# Nanobody design against a Cryobacterium ANTAR domain-containing protein

Target, an ANTAR domain-containing protein from Cryobacterium: MTIESRQQIRQSESWYNPQVHQATGVIIAQTHADPDEALRRLVGHAESTGCPVDAVAADVIARRITFT

Starting nanobody, numbered sequentially rather than by an antibody scheme: QVQLVESGGGLVQPGGSLRLSCAASGFEFDLLAVAWFRQAPGKEREGVSWLDSSGRSATYVDSVKDRFTISRHNANNTVYLQMNMLKPEDTAIYYCAAKYGFRALRGEEEYKYWGQGTQVTVSS

Here is the predicted structure of the unmutated complex.
Amino acid sequence: MTIESRQQIRQSESWYNPQVHQATGVIIAQTHADPDEALRRLVGHAESTGCPVDAVAADVIARRITFT
Amino acid sequence: QVQLVESGGGLVQPGGSLRLSCAASGFEFDLLAVAWFRQAPGKEREGVSWLDSSGRSATYVDSVKDRFTISRHNANNTVYLQMNMLKPEDTAIYYCAAKYGFRALRGEEEYKYWGQGTQVTVSS
Repeated sequence: MTIESRQQIRQSESWYNPQVHQATGVIIAQTHADPDEALRRLVGHAESTGCPVDAVAADVIARRITFT
Repeated sequence: QVQLVESGGGLVQPGGSLRLSCAASGFEFDLLAVAWFRQAPGKEREGVSWLDSSGRSATYVDSVKDRFTISRHNANNTVYLQMNMLKPEDTAIYYCAAKYGFRALRGEEEYKYWGQGTQVTVSS
């Protein structure tokens, strides 16, 4: 039984999206790009398709999208 | 459409302060690394300050260290440059720049998105 309280100070400047990091890792494995290039490709796909970055990240994690 | 718009420039006396703002629209802002560049008359554009996408790693060119502070406010999609103890050599057009990435790389060639600039003039 976990009783540990979650103390999460939400500040606009420190917000993270863990799915984006996970999707970046998948893209690195697919393309051998460095992490910043992988992120650039992820966002580029979202921009070109008009999809939210979070939705594209989920699709990459699920392997519904593959980069080459 | 994505856009960066700088504001807060103007004329100030030596020793004065200004705060520049850069409003970002159309971006996934929390995924941007951001930077300020400046171009003085007759000089090449130079980097001033860099801030990574997390907001935890800020760096500065030596000539502005301890006088300028870069920050970001993700709720407002805004980057700031607080400029204190201004000197005549700080006179320049200041540009906000951004790239998608975790790191704020220093070279201007790394930055895909640019504002049109705001003039800062420090004169006696």

All structures and binding effects here are computed, not measured, and may be mistaken.

1. The first candidate makes Ser53→Pro in the nanobody's CDR2, with Gly101→Ser and Leu105→Tyr in CDR3. Ser53 has no lasting target contact, Gly101 grazes target Asp36 and Leu39, and Leu105 grazes Asp36. The candidate is predicted to bind better and becomes the working design. Ser101 and Tyr105 both hydrogen-bond to Asp36, and the tyrosine also rests against it. The pose shifts, bringing binder Phe27 onto target Val43, Ala46 and Glu47, while binder Leu31 and Phe102 give up some contacts. Hydroxyls suit a carboxylate, which may explain the gain, though no substitution is isolated.

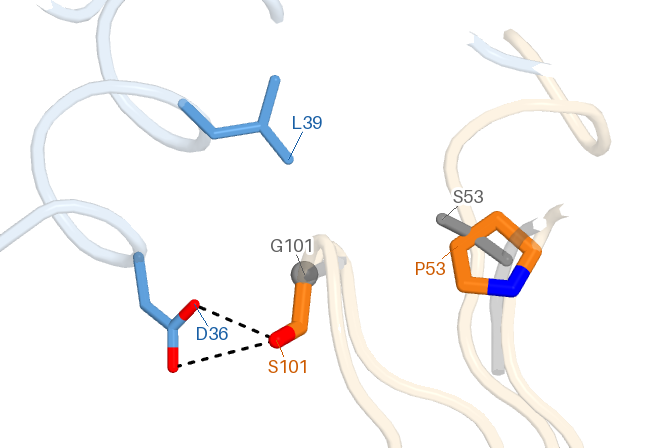
Gly101→Ser and Ser53→Pro near target Asp36 and Leu39, with the old binder laid onto the new pose, old side chains gray, new ones orange and target residues blue. These views use one predicted model apiece and draw its polar contacts as dashes; the discussion ignores those that don't recur across predictions.

2. Asp30→Ser changes a CDR1 residue with no regular target contact. Predicted binding improves, and the substitution is kept. Ser30 makes no steady contact either, so the contacts leave the gain unexplained.

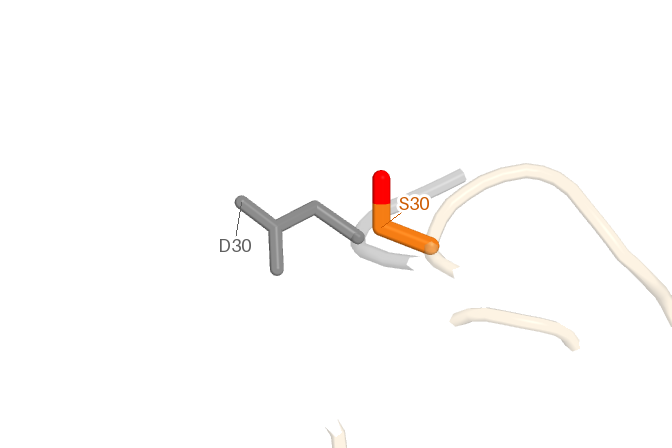
Asp30→Ser, with no target residue near enough to draw.

3. Ser101→Gly, Phe102→Met and Tyr105→Glu all fall in CDR3. Ser101 and Tyr105 hydrogen-bond to target Asp36, and Phe102 lies against target Val20, His21, Thr24 and Leu39. This candidate is predicted to bind worse and is dropped. Both hydrogen bonds disappear, Met102 reaches only target Trp15 and His21, and binder Glu105 and Glu110 sit close to Asp36. Charge repulsion and poorer packing probably both contribute.

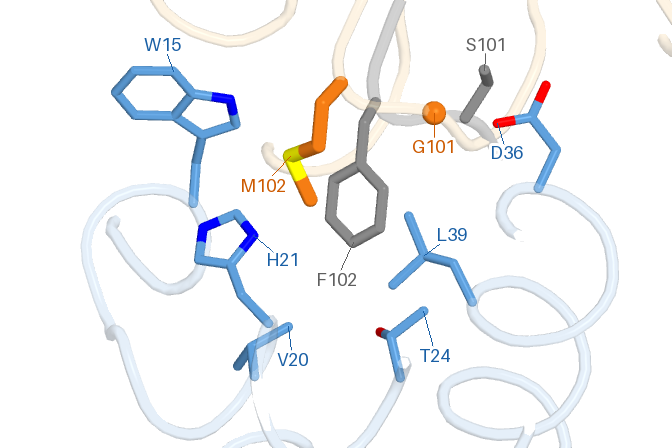
Phe102→Met and Ser101→Gly with target Trp15, Val20, His21, Thr24, Asp36 and Leu39.

4. Ser101→Leu replaces one of the binder's hydrogen-bond donors to target Asp36. The prediction is for far worse binding, so Ser101 stays. No reliable pose emerges. Glycine allows a pose here, so the likely trouble goes beyond the lost bond to a bulky, greasy side chain crowding a carboxylate.

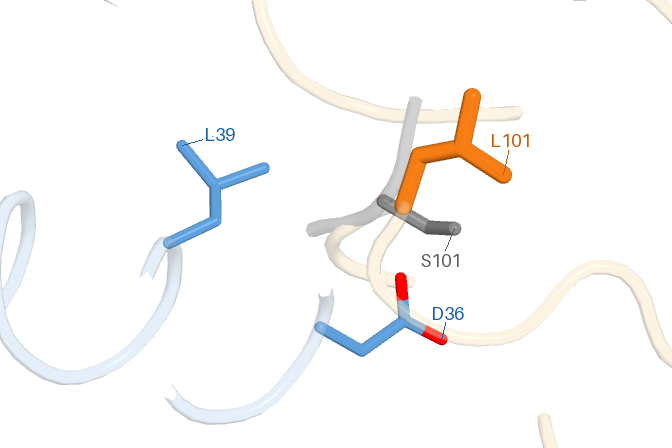
Ser101→Leu beside target Asp36 and Leu39, laid onto the earlier pose.

5. Phe27→Asn and Leu31→Tyr in CDR1 accompany Tyr100→Arg in CDR3. On the target, Phe27 covers Val43, Ala46, Glu47 and Val53, Leu31 touches Val53, and Tyr100 lies on Leu39 and Val43. The candidate is predicted to bind much worse and is set aside. In a shifted pose, Asn27 only brushes Glu47, Tyr31 adds target Val20 and Leu39, and Arg100 lies against Val43 and target Arg40. Stripping aromatic rings from a largely nonpolar surface and pairing two arginines are both plausible costs.

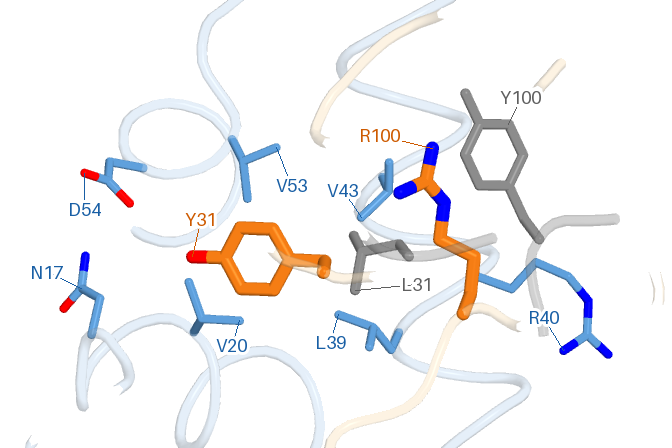
Leu31→Tyr and Tyr100→Arg among target residues including Val20, Leu39, Arg40, Val43 and Val53.

6. Lys99→Gly removes a CDR3 side chain that packs against target Asp36 and forms a salt bridge with it. Predicted binding is far worse, and the working design is unchanged. The candidate cannot be placed with confidence. Glycine offers no replacement contact and may also make the loop too flexible.

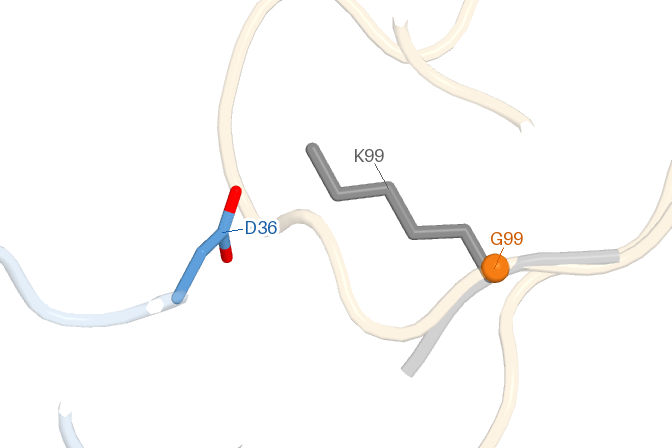
Lys99→Gly beside target Asp36, laid onto the earlier pose.

7. This candidate combines Ser54→Thr in CDR2 with Lys99→Ile and Tyr100→Arg. Ser54 touches target Trp15, Lys99 pairs with target Asp36, and Tyr100 rests on target Leu39 and Val43. It is predicted to bind far worse and goes no further. With no dependable pose, the cause is uncertain, although Arg100 also appears in the large setback of candidate 5.

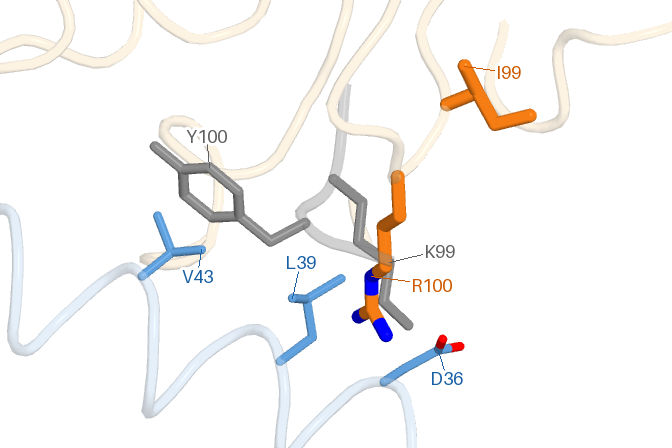
Tyr100→Arg and Lys99→Ile with target Asp36, Leu39 and Val43.

8. Phe102→Ala takes away the CDR3 ring that sits against target Val20, His21, Thr24 and Leu39. The variant is predicted to bind worse, and phenylalanine is retained. Ala102 loses that packing and merely skims target Asp36. A methyl group is presumably too small to cover this patch.

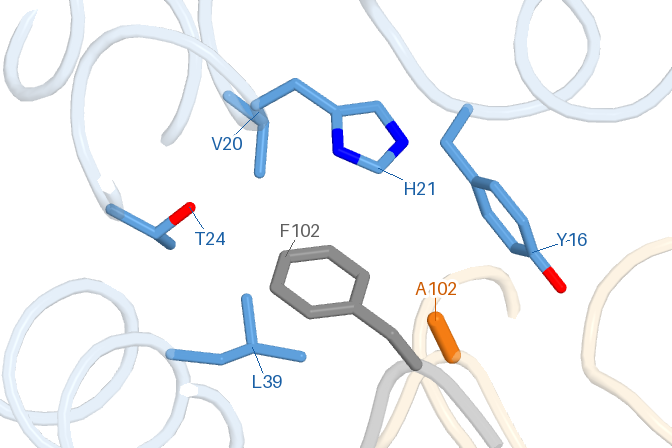
Phe102→Ala with target Tyr16, Val20, His21, Thr24 and Leu39.

9. Glu28→Met in CDR1, Gly55→Ala in CDR2 and Lys99→Pro in CDR3 come together. Glu28 touches target Val53, Gly55 has no consistent contact, and Lys99 forms the salt bridge to target Asp36. Far worse binding is predicted, and none is kept. The model finds no convincing pose. Proline may distort CDR3 while supplying no substitute for the lysine's contacts, but the other changes could share the blame.

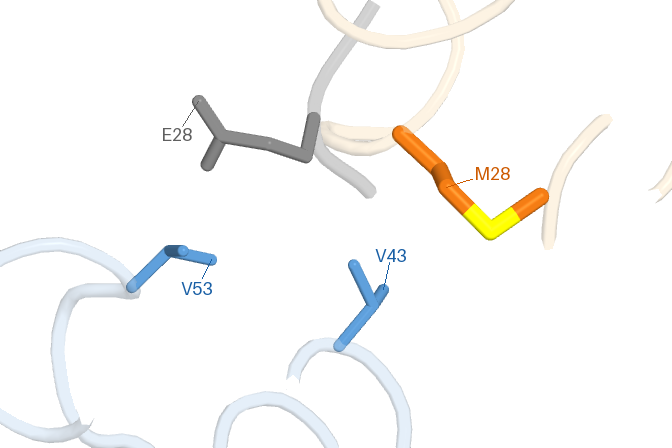
Glu28→Met near target Val43 and Val53, laid onto the earlier pose.

10. Ala104→Pro alters a CDR3 residue that makes no steady contact with the target. It is predicted to bind worse, so the working design stands. Pro104 makes none either, but a backbone hydrogen bond between binder Gln1 and target Glu47 is lost. The effect seems indirect, and the contacts do not show how it arises.

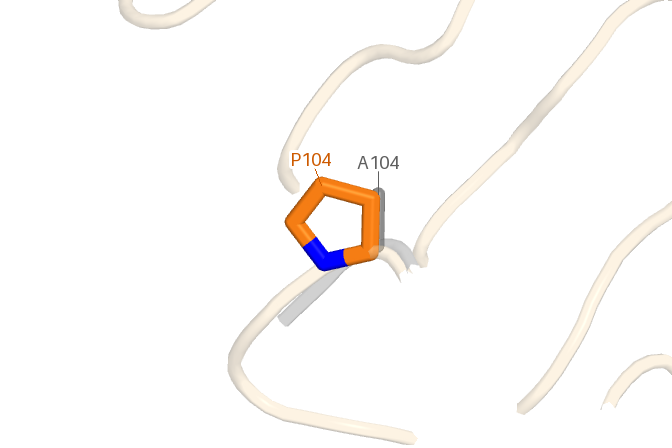
Ala104→Pro, with no target residue within drawing range.

11. Phe27→Tyr, Glu28→Met and Phe102→Val touch both CDR1 and CDR3. Phe27 covers target Val43, Ala46, Glu47 and Val53, Glu28 meets Val53, and Phe102 lies on the patch around target Thr24 and Leu39. The candidate is predicted to bind much worse and is discarded. No trustworthy pose results. Valine probably covers too little of that patch, but even alanine there leaves a pose, so the CDR1 changes may add to the damage.

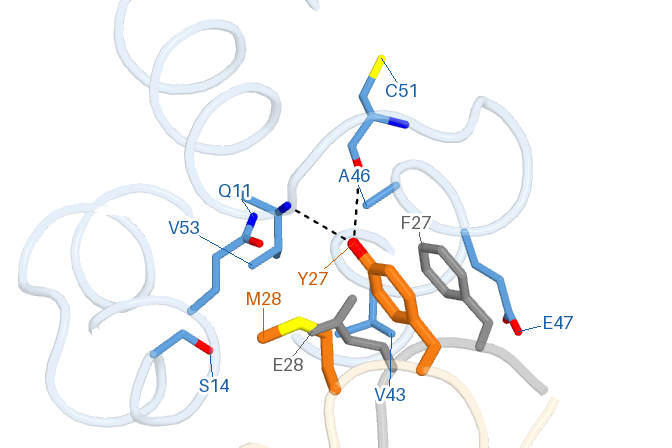
Phe27→Tyr and Glu28→Met with target residues including Val43, Ala46, Glu47 and Val53.

12. Pro53→Ser restores the original CDR2 residue, alongside Arg106→Ile in CDR3. Pro53 grazes target Trp15, and Arg106 has no regular contact. Predicted binding is about the same, and the working design keeps its place. Ser53 grazes Trp15 too, Ile106 finds no steady partner, and binder Ser54 and Arg56 gain contacts with target Tyr16. Neither substituted position appears to matter much, unless the effects cancel.

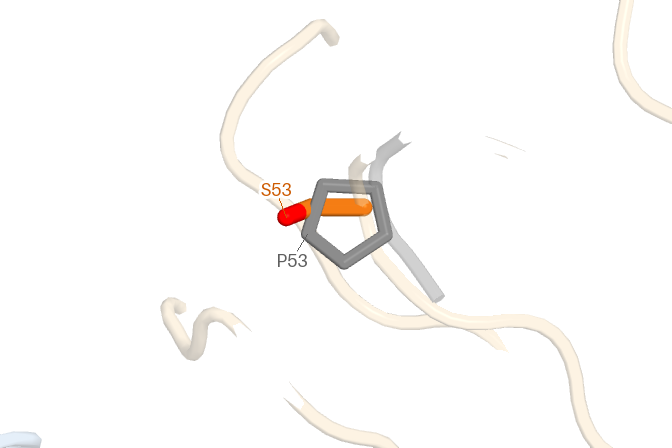
Pro53→Ser, with the old binder laid onto the new pose and no target residue close enough to show.

13. Ser54→Leu joins Ser101→His and Phe102→Leu. Ser54 touches target Trp15, Ser101 bonds to target Asp36, and Phe102 covers target Val20, His21, Thr24 and Leu39. The outcome is far worse predicted binding, and the candidate is dropped. Its pose is unresolved. The result fits a need for a small residue at 101 and a broad ring at 102, without separating the substitutions.

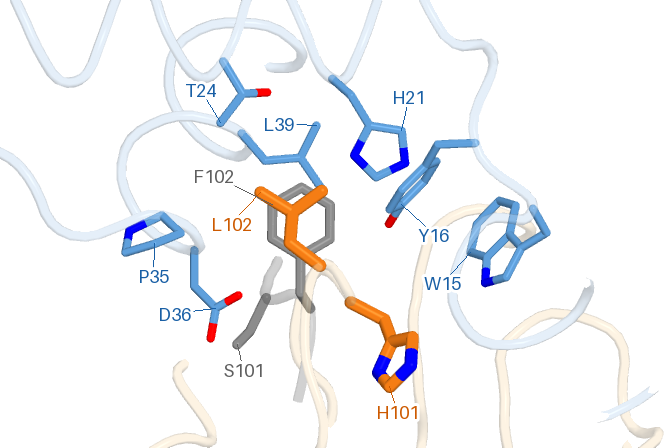
Phe102→Leu and Ser101→His with target residues including Trp15, His21, Thr24, Asp36 and Leu39.

14. Leu31→Trp in CDR1 is combined with Pro53→Ala and Arg56→Gln in CDR2. Leu31 rests on target Val53, Pro53 brushes target Trp15, and Arg56 has no lasting contact. This candidate is predicted to bind far worse and is not adopted. Trp31 leaves Val53 for target Ser14, Trp15 and Val20, while the CDR2 positions engage no more than before. The large ring may fit poorly, though it is not tested alone.

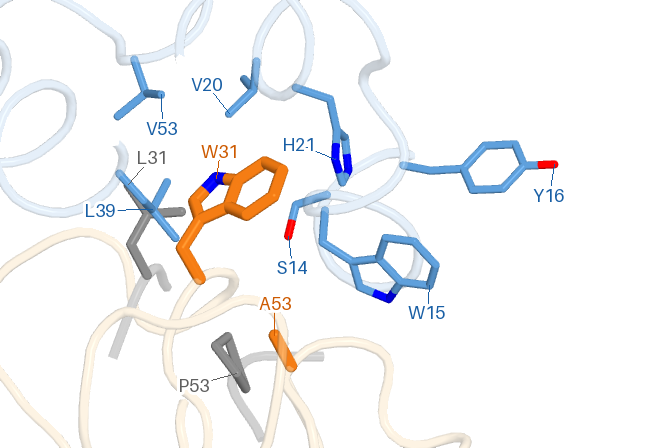
Leu31→Trp and Pro53→Ala with target residues including Ser14, Trp15, Val20 and Val53.

15. Lys99→Trp exchanges the CDR3 salt-bridge partner of target Asp36 for a large aromatic residue. It is predicted to bind better and becomes the working design. Trp99 packs against target Arg40, which also gains hydrogen bonds from the backbone of binder Tyr100 and from binder Ser101, now released from Asp36. Binder Phe102 regains target Pro35. The salt bridge is thus dispensable in the model, probably because an indole makes a good surface for an arginine side chain.

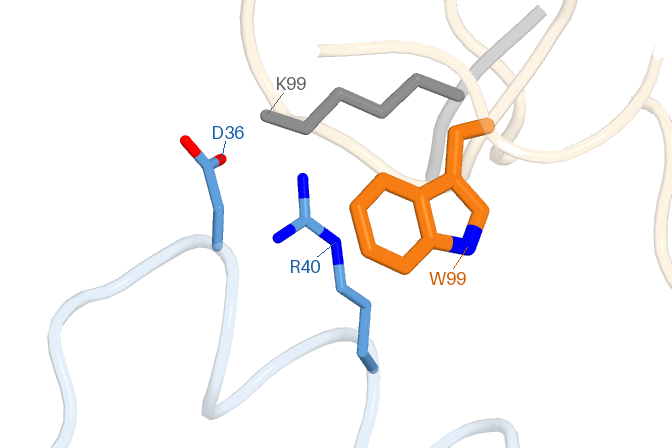
Lys99→Trp with target Asp36 and Arg40.

16. Glu28→Asn and Leu32→Thr both lie in CDR1, where Glu28 touches target Val53 and Leu32 has no steady contact. Predicted binding is better, and both are carried forward. The pose shifts: Asn28 packs against target Val43, and both it and binder Tyr100 hydrogen-bond to target Glu47. Binder Phe27 leaves Val43 and Ala46, and binder Gln1 loses its bond to Glu47. Thr32 makes no regular contact. A neutral amide likely suits Glu47 better than another acid, although Thr32 could help indirectly.

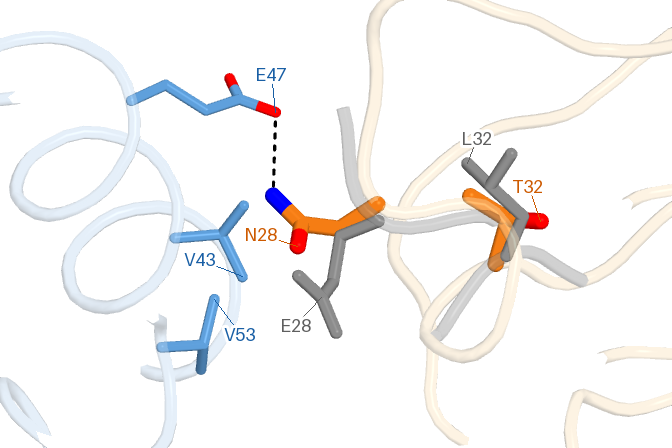
Glu28→Asn and Leu32→Thr with target Val43, Glu47 and Val53.

17. Val34→Leu in CDR1, Ser57→Asp in CDR2 and Ala104→Pro in CDR3 change residues with no consistent target contact. The candidate is predicted to bind better and takes over as the working design. The new residues make no steady contact either. However, binder Ser30 and Leu31 now meet target Ser12 and Ser14, respectively, and binder Ser54 forms a backbone hydrogen bond to target Tyr16, while Phe102 leaves target His21. The loops may be subtly repositioned. Pro104 is unfavorable alone in candidate 10, so either its effect depends on context or its companions outweigh it.

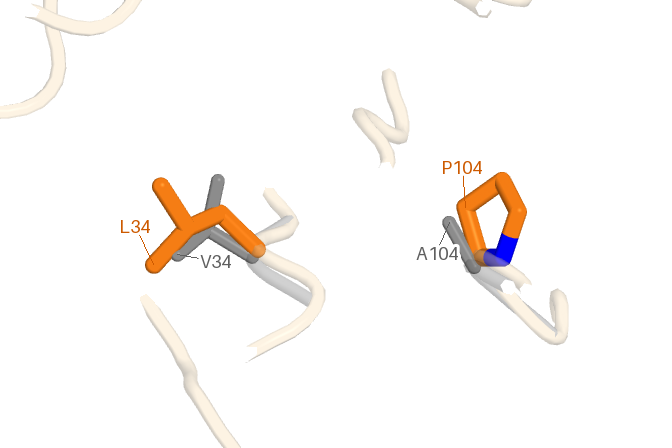
Val34→Leu and Ala104→Pro, with the old binder laid onto the new pose and no target residue near enough to draw.

Candidate 17 is the best design overall, with a confidently modelled interface and far better predicted binding than the starting nanobody.

Its sequence: QVQLVESGGGLVQPGGSLRLSCAASGFNFSLTALAWFRQAPGKEREGVSWLDPSGRDATYVDSVKDRFTISRHNANNTVYLQMNMLKPEDTAIYYCAAWYSFRPYRGEEEYKYWGQGTQVTVSS

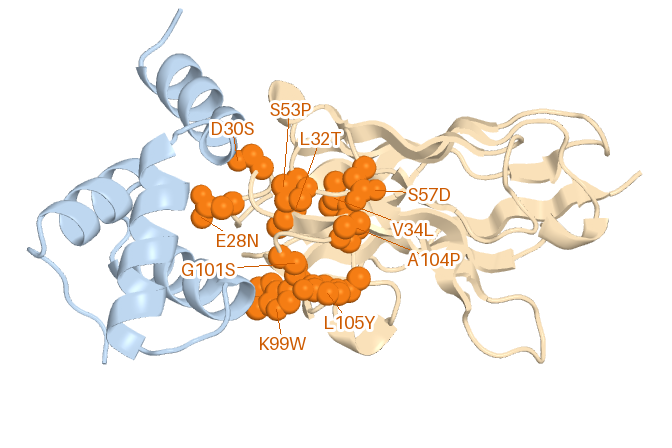
The whole final complex, with the target pale blue, the binder pale orange and side chains that differ from the start as orange spheres.

The predictions favor an aromatic-rich CDR3 laid against the target's helices. Binder position 102 prefers phenylalanine, which in the final design covers target Trp15, Thr24, Pro35, Asp36 and Leu39. Tryptophan at 99 suits target Arg40, with a small, polar serine at 101 bonding to the same residue. Tyrosines at 100 and 105 combine packing with hydrogen bonds, the first around target Leu39, Val43 and Glu47 and the second at Asp36. In CDR1, the favored design has a neutral hydrogen-bond donor at 28 for Glu47 and a medium-sized leucine at 31 against target Ser14, Trp15 and Val53.

Single substitutions argue against glycine at binder position 99, leucine at 101 and alanine at 102. Combined substitutions give weaker grounds for avoiding an acid at 105 beside target Asp36, arginine at 100 beside target Arg40, and large rings at 31. Positions without direct target contact also move the predictions, so they are worth judging afresh as the rest of the binder changes.